Q: The target is Pyridoxamine 5'-phosphate oxidase putative domain-containing protein.

Target sequence: MSENLNDPVEELTLETCWELLRGSSLGRIAVSFQGEPEISPVNFIAVGDRLLLRTSQGTKLLKLTINDKVALETDSVGTHIAWSVVVKGTARVIDSQKEIFEADQLPLKPLIPTLKYVWVEITPTEVSGRRFRLAPEPERY

Starting minibinder: QNPADRVTPSMVAYVIDETRSRVENEGFSAAEVREQFRAIVLIYKNVIDDVDLSDEERRRIKRELKRYIRWLFERLAALGGADEEDRRFFREVQ

Co-folded model of the target and the binder:
Amino acid sequence: MSENLNDPVEELTLETCWELLRGSSLGRIAVSFQGEPEISPVNFIAVGDRLLLRTSQGTKLLKLTINDKVALETDSVGTHIAWSVVVKGTARVIDSQKEIFEADQLPLKPLIPTLKYVWVEITPTEVSGRRFRLAPEPERY
Amino acid sequence: QNPADRVTPSMVAYVIDETRSRVENEGFSAAEVREQFRAIVLIYKNVIDDVDLSDEERRRIKRELKRYIRWLFERLAALGGADEEDRRFFREVQ
């Protein structure tokens, strides 16, 4: 299978999406409550085929008990290449002592200091991504 | 702080009413009740981090969540699903 090297936009394979997810730690999580979308920044870590995140935001946690459908997006913009990966899935509060202990060993550190967190696991139902080859805008005249 | 990010007594009451209705009316298994029970316990223990709560609102919300936690635990036990870890979760909020 060959790539079109002149195409400025490439759809990523699932394997590449997961490589990018494993190399990332900051994203945005989207939740929905009573038909209203809400999006907020989150630190996450990819573990196997799951995503884990920590949050102390009570509003987000309460909304997830009613509607567990979520999306998570992460991206990077460099000089010549940009990419974005979107994960759609379902969220579950990690709720056993064994799972909590194991999650607490992960090298995830929050960007916003707080004393308490709840771990949330996202089970993906759809993972997709795109890579963009960046170039200067053509000159006018 | 953004008011849309604030936990309020009315939001908590709505979540309790909605989730309790589902547990009662949708034939939740013991595993499904356990998941709800443990999630609410963990939210109870960490909801204090919401800095927009007045002391009165915090006390009211905690009282309502604690009552709901007891209801969920009793339901889980009635389904024959409460294990020692579930009992530990329950004791932690007493």
């Amino acid at each position: 299978m060959s790539e079109n090297l002149n195409d400025p936009v490439e759809e990523l394979t699932l394997e590449t999406c997961w490589e990018l997810l494993r190399g990332s730690s900051l994203g945005r999580i989207a939740v929905s409550f009573q038909g209203e979308p809400e999006i907020s920044p989150v630190n996450f870590i990819a573990v196997g085929d799951r995503l884990l995140l920590r949050t102390s935001q009570g509003t987000k946690l309460l909304k997830l008990t009613i509607n567990d459908k979520v999306a998570l997006e992460t991206d990077s913009v460099g000089t010549h290449i940009a990419w974005s990966v979107v994960v759609k899935g379902t969220a579950r509060v990690i709720d056993s002592q064994k799972e909590i202990f194991e999650a607490d060993q992960l090298p995830l550190k929050p960007l916003i200091p707080t004393l308490k967190y709840v771990w949330v696991e996202i089970t993906p139902t759809e993972v997709s991504g795109r890579r963009f080859r960046l170039a200067p805008e053509p000159e006018r005249y | 702080q953004n008011p849309a990010d604030r936990v309020t007594p009315s939001m908590v009451a709505y979540v309790i009413d909605e989730t309790r209705s589902r547990v009662e009316n949708e034939g939740f298994s013991a595993a499904e009740v356990r998941e709800q029970f443990r999630a609410i316990v963990l939210i109870y223990k960490n909801v204090i981090d919401d800095v927009d709560l007045s002391d009165e609102e915090r006390r009211r919300i905690k009282r309502e969540l604690k009552r709901y936690i007891r209801w969920l635990f009793e339901r889980l036990a009635a389904l024959g699903g409460a294990d020692e870890e579930d009992r530990r979760f329950f004791r932690e909020v007493q």

A: Every structure and every effect on binding described here comes from computation, not experiment.

Q: Does the binder replacement I40→F weaken or strengthen the predicted grip on the target?

A: It strengthens it. On binder helix 2, I40 only grazes target T65, whereas the larger phenylalanine ring rests against it, plausibly covering more of the threonine's surface. This candidate becomes the parent sequence, on which further replacements are made.

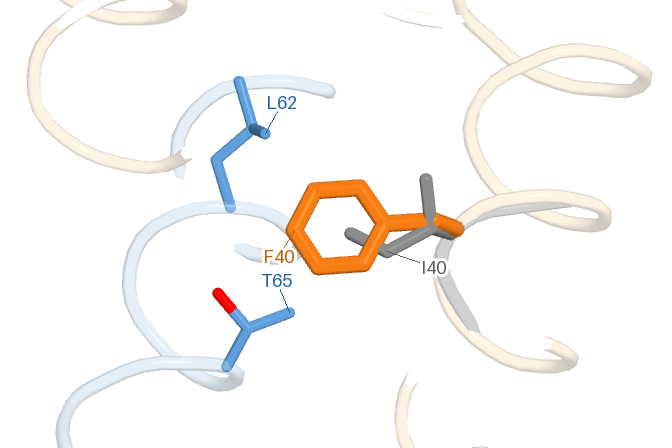
I40→F is shown near target L62 and T65, with the old side chain gray, the new one orange and target residues blue. In every panel, a dashed line is a polar contact in that particular model; the text goes by what most predictions agree on, which may be fewer bonds.

Q: Does N46→G show enhanced predicted affinity over the parent sequence?

A: No, diminished. N46, on helix 2, lightly touches target K116, Y117 and V118. Glycine makes a backbone hydrogen bond to target Q57, but binder M11 loses target K63 and binder A39 loses target V93. Removing the side chain may loosen the helix and alter its seating. N46 stays.

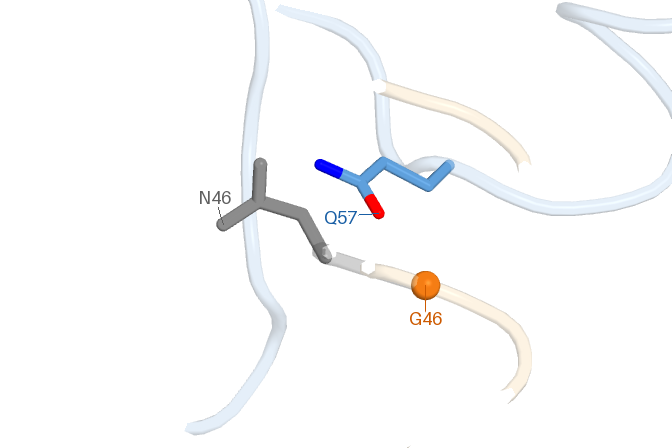
N46→G is shown near target Q57, with the old binder laid onto the new pose.

Q: Does E85→D improve complementarity at the interface?

A: No, predicted binding worsens. E85, on helix 4, lies against target S96 and Q97 and hydrogen-bonds to the Q97 backbone. Aspartate keeps the charge but makes no lasting contact, probably because it is one carbon shorter. Binder Y14 also loses a hydrogen bond to target Q34. E85 is retained.

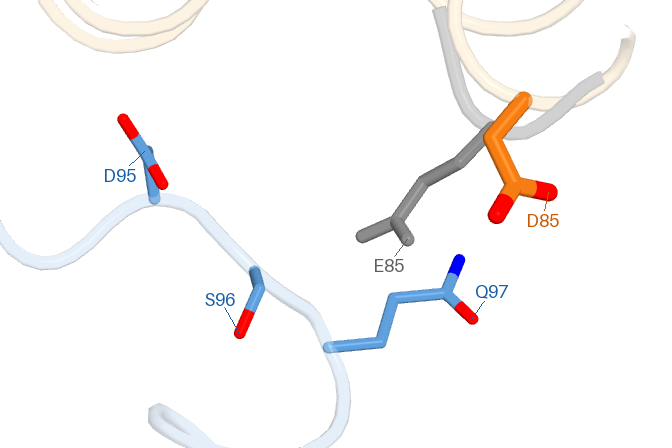
E85→D is shown with target D95, S96 and Q97.

Q: Do E35→S and R88→E together weaken or strengthen the grip?

A: They strengthen it in the model. On helix 2, E35 skims target R92 and D95, while serine hydrogen-bonds to D95, perhaps also easing repulsion between acids. On helix 4, glutamate turns R88's faint contact with target Q97 into a hydrogen bond, though binder E85 loses target S96. Neither replacement can be credited alone, and both enter the parent sequence.

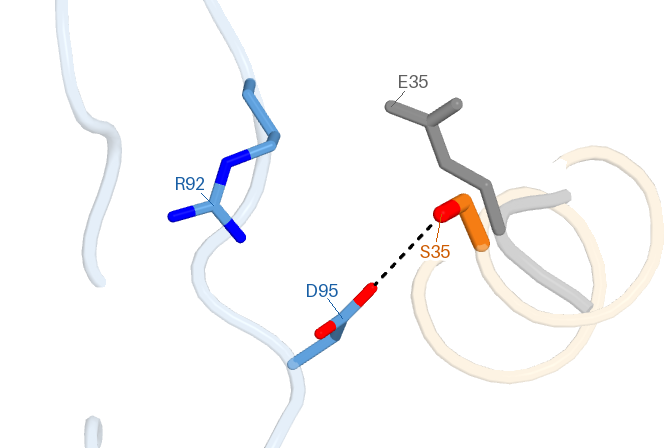
E35→S is shown with target R92 and D95.

Q: Does E85→H show enhanced affinity over this parent sequence?

A: No, predicted affinity is diminished. Histidine hydrogen-bonds to target Q97, but lacks glutamate's packing and bond to that residue's backbone. Binder R38 also loses its bond to the target D95 backbone. These backbone bonds seem hard to substitute, and E85 stays.

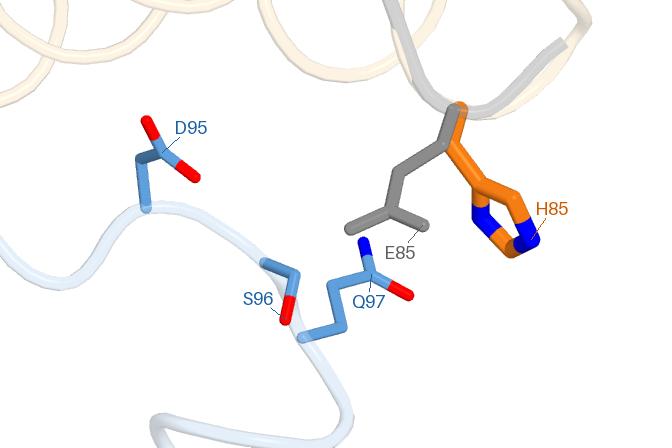
E85→H is shown beside target D95, S96 and Q97.

Q: Does F40→L improve the fit to the target?

A: No, computed binding is about the same. Leucine only brushes target L62 and T65, giving up the ring's packing on T65. New contacts may compensate, including a hydrogen bond from binder Q36 to the target T65 backbone. The ring therefore seems dispensable, although the parent sequence keeps F40.

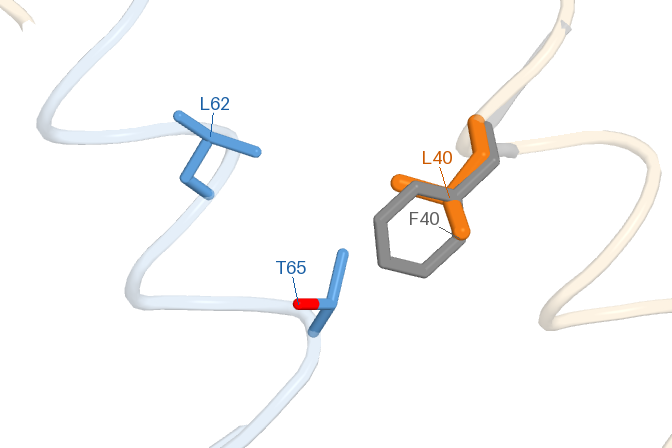
F40→L is shown with target L62 and T65.

Q: Does L42→Q with E85→R loosen or tighten the grip?

A: It loosens the predicted grip. L42, on helix 2, nestles against target D95, I100 and V118. Glutamine instead meets V93 and V118 and hydrogen-bonds to the I94 backbone. R85 still touches and bonds to target Q97, but no longer to its backbone. Either that loss or a polar group in a largely nonpolar site could be responsible. Neither replacement is kept.

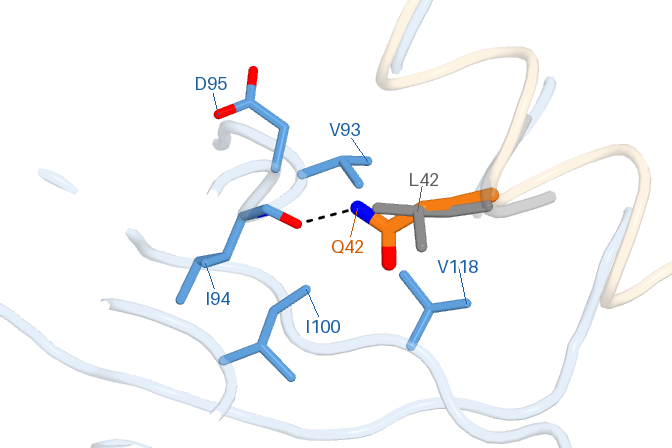
L42→Q is shown among target V93, I94, D95, I100 and V118.

Q: Does L42→F show higher affinity than the parent sequence?

A: No, predicted affinity is far lower. Phenylalanine contacts target V93 and V118 but gives up D95 and I100. Nearby, binder R38 loses its bond to the target D95 backbone, and binder A39 and I43 lose target V93 and L61, respectively. The ring may be too bulky for helix 2 to settle, despite a new salt bridge from binder D5 to target K63. L42 stays.

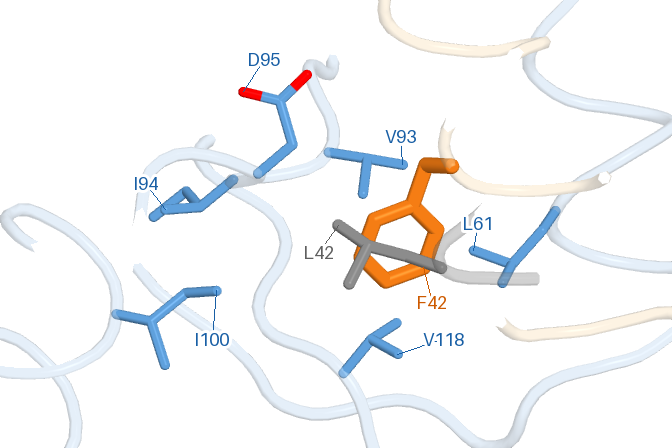
L42→F is shown among target L61, V93, I94, D95, I100 and V118.

Q: Do V12→F and E85→Q improve complementarity?

A: No, modelled binding worsens greatly. On helix 1, F12 presses on target L62, which valine hardly reaches, but binder V7 loses that same partner. Q85 keeps only a faint contact with target Q97, without the backbone bond. Crowding at L62 and the loss of the acid may both contribute, and the pair is dropped.

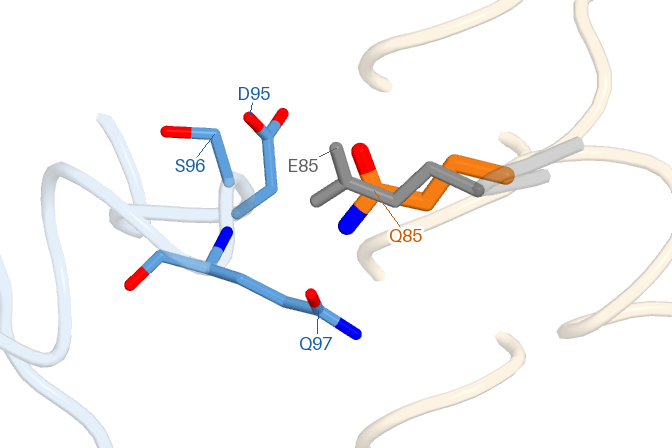
E85→Q is shown with target D95, S96 and Q97.

Q: Do I43→E and K45→Q weaken or strengthen the hold on the target?

A: They sharply weaken the predicted hold. Both sit on helix 2. I43 covers target L61 and L62, while glutamate keeps only L62. Q45 loses lysine's slight contact with target K116. Placing a charge against leucines is the likelier cost, though the pairing leaves that unproven. The parent sequence is unchanged.

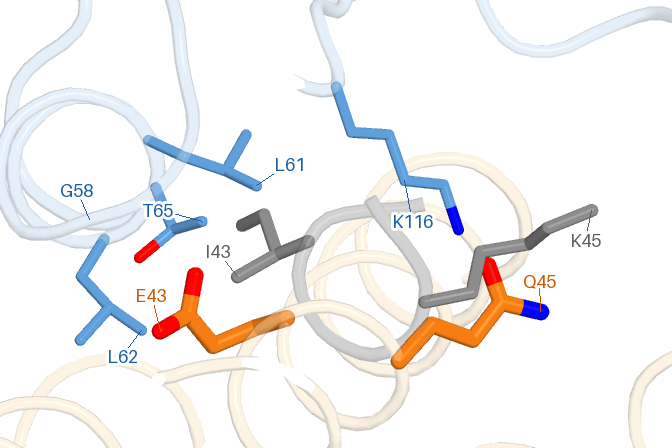
I43→E and K45→Q are shown with target G58, L61, L62, T65 and K116.

Q: Does V15→L enhance affinity over the parent sequence?

A: No, expected affinity falls a long way. V15, on helix 1, fits against target F33, L62 and I66. The leucine candidate cannot be placed reliably on the target, so its contacts offer no explanation. Possibly this nonpolar site has no room for a longer side chain. V15 remains.

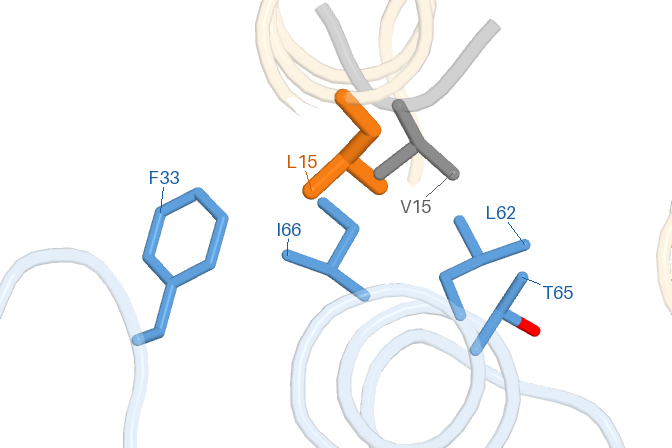
V15→L is shown with target F33, L62, T65 and I66.

Q: Do R38→E and L42→M make the interface more complementary?

A: No, predicted binding is much worse. R38, on helix 2, lies against target D95 and hydrogen-bonds to its backbone. Glutamate loses the bond and brings two negative charges together. M42 keeps leucine's partners and adds target V93, so repulsion is the more obvious suspect, without clearing methionine. Neither is carried forward.

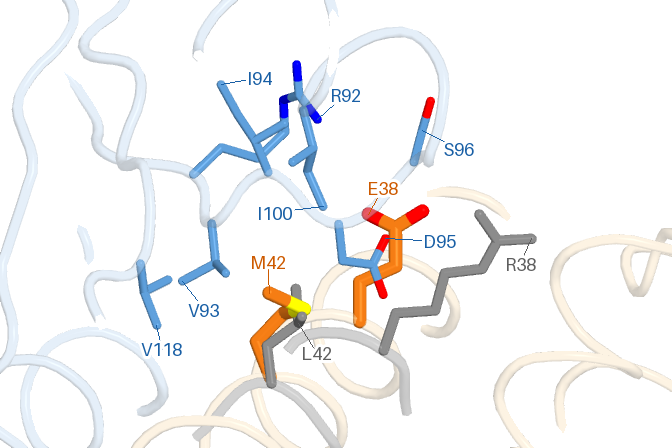
R38→E and L42→M are shown with target R92 through S96, I100 and V118.

Q: Does N46→R weaken or strengthen the grip?

A: Neither, the modelled grip is essentially unchanged. Arginine lies along target L61, K116, Y117 and V118, where asparagine makes only glancing contact. The cost of a positive charge near K116 may cancel the extra packing. N46 stays in the parent sequence.

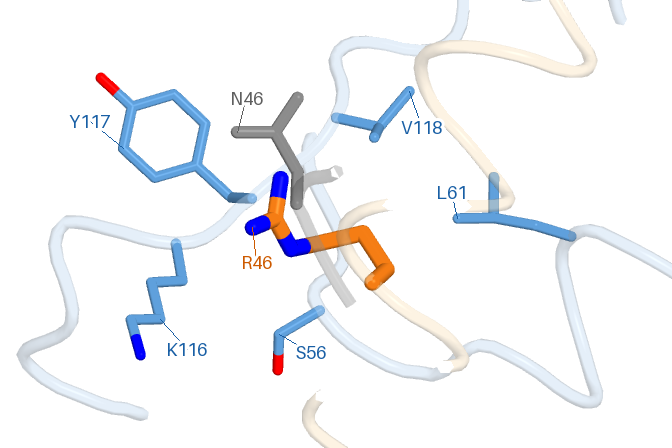
N46→R is shown with target S56, L61, K116, Y117 and V118.

Q: Does R38→D alone show enhanced affinity?

A: No, predicted affinity is greatly diminished. Like glutamate, aspartate puts a negative charge beside target D95 and loses arginine's bond to its backbone. Binder E85 also loses its bond to the target Q97 backbone. This single replacement supports the inference that an acid is unwelcome here, and R38 is kept.

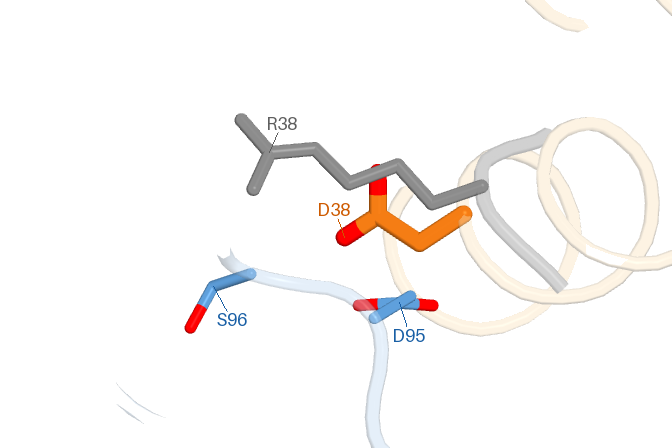
R38→D is shown with target D95 and S96.

Q: Does E64→M improve complementarity with the target?

A: No, computed binding is about the same. This position is on binder helix 3, away from the interface, and neither side chain makes a persistent target contact. The replacement is not adopted.

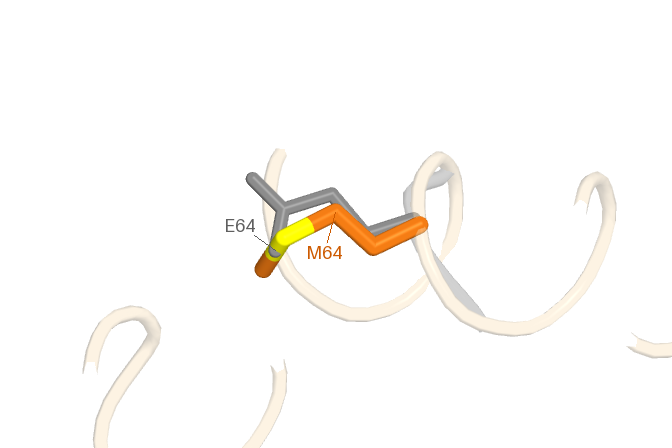
E64→M is shown with no target residue close enough to draw.

Q: Does E85→L loosen or tighten the grip?

A: It loosens the predicted grip severely. Leucine still rests on target Q97, but its side chain cannot hydrogen-bond to the backbone, which suggests that packing alone is insufficient here. A new bond from binder N46 to the target K116 backbone does not make up the difference. E85 stays.

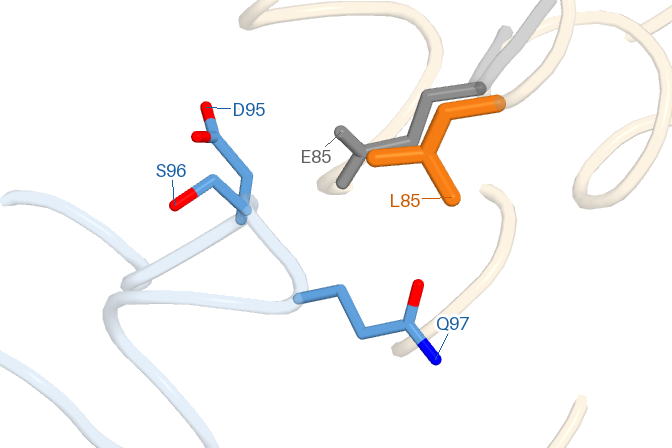
E85→L is shown near target D95, S96 and Q97.

Q: Does N46→L show enhanced affinity over the parent sequence?

A: Yes, predicted affinity is enhanced. In place of asparagine's light contacts, leucine settles against target S56 and K116, and the backbone of binder K45 gains a hydrogen bond to K116. Leucine favors a helix, unlike glycine, and can meet lysine's hydrocarbon stem without arginine's charge, which may explain the gain. L46 joins the parent sequence.

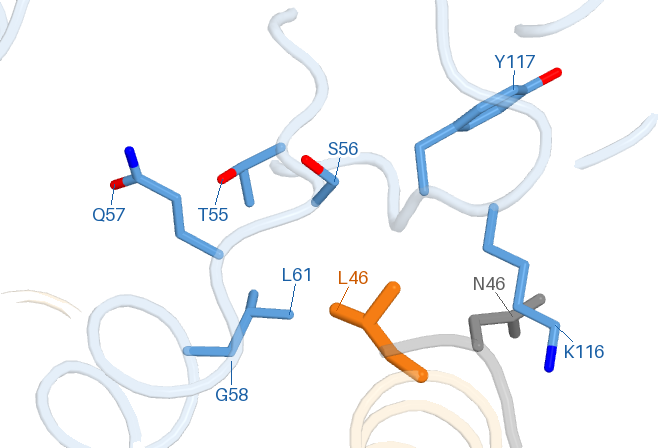
N46→L is shown with target T55 through G58, L61, K116 and Y117.

Q: Do E18→N and E85→T improve the fit?

A: No, predicted binding worsens. On helix 1, N18 keeps glutamate's contact with target I66, while binder R22 shifts its hydrogen bond from the target's I66 backbone to that of T65. T85 scarcely reaches target Q97, losing the backbone bond and the packing on S96. That resembles other losses at position 85, but N18 may contribute too. Neither is kept.

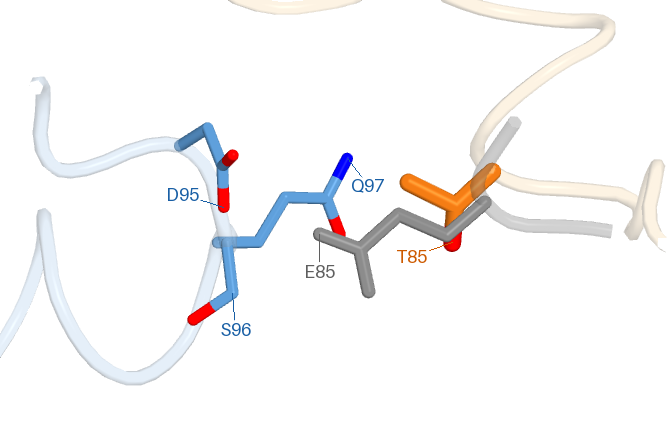
E85→T is shown with target D95, S96 and Q97.

Q: Which candidate is best overall?

A: The one carrying E35→S, I40→F, N46→L and R88→E. Its predicted binding is far better than that of the starting design, and its interface is modelled with confidence.

Final sequence: QNPADRVTPSMVAYVIDETRSRVENEGFSAAEVRSQFRAFVLIYKLVIDDVDLSDEERRRIKRELKRYIRWLFERLAALGGADEEDREFFREVQ

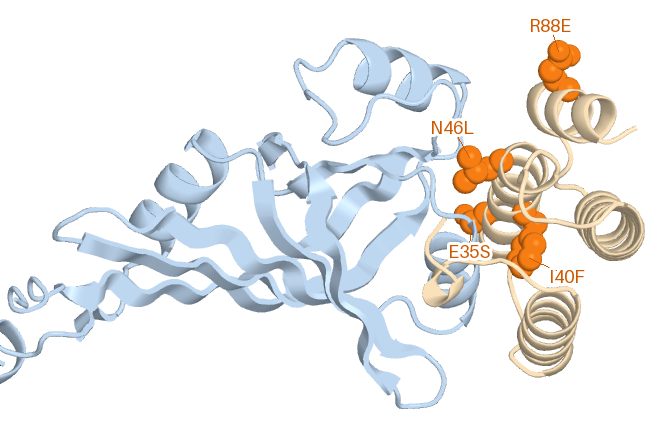
The final complex is shown with the target pale blue, the binder pale orange and side chains that differ from the start as orange spheres.

Q: What does this target want from a binder?

A: The predictions favor nonpolar side chains of closely matched size. Binder V7, M11, V15 and I43 gather around target L62, with V15 also reaching I66 and I43 reaching L61. Leucine suits binder position 42, against target D95 and V118, and position 46, against target S56 and K116. Phenylalanine or leucine serves at 40, beside target T65.

They also favor hydrogen bonds to the target's backbone, from binder R22 to I66, R38 to D95 and E85 to Q97. Every candidate that replaces E85 loses that bond and fares worse, suggesting that both reach and charge matter. Binder S35 and E88 help as a pair, although neither keeps a steady contact in the final model.

The predictions argue against an acid at binder position 38, leucine at 15, phenylalanine at 42 and glycine at 46. Polar side chains at 42 and 43 also look unfavorable, though that evidence comes only from paired replacements.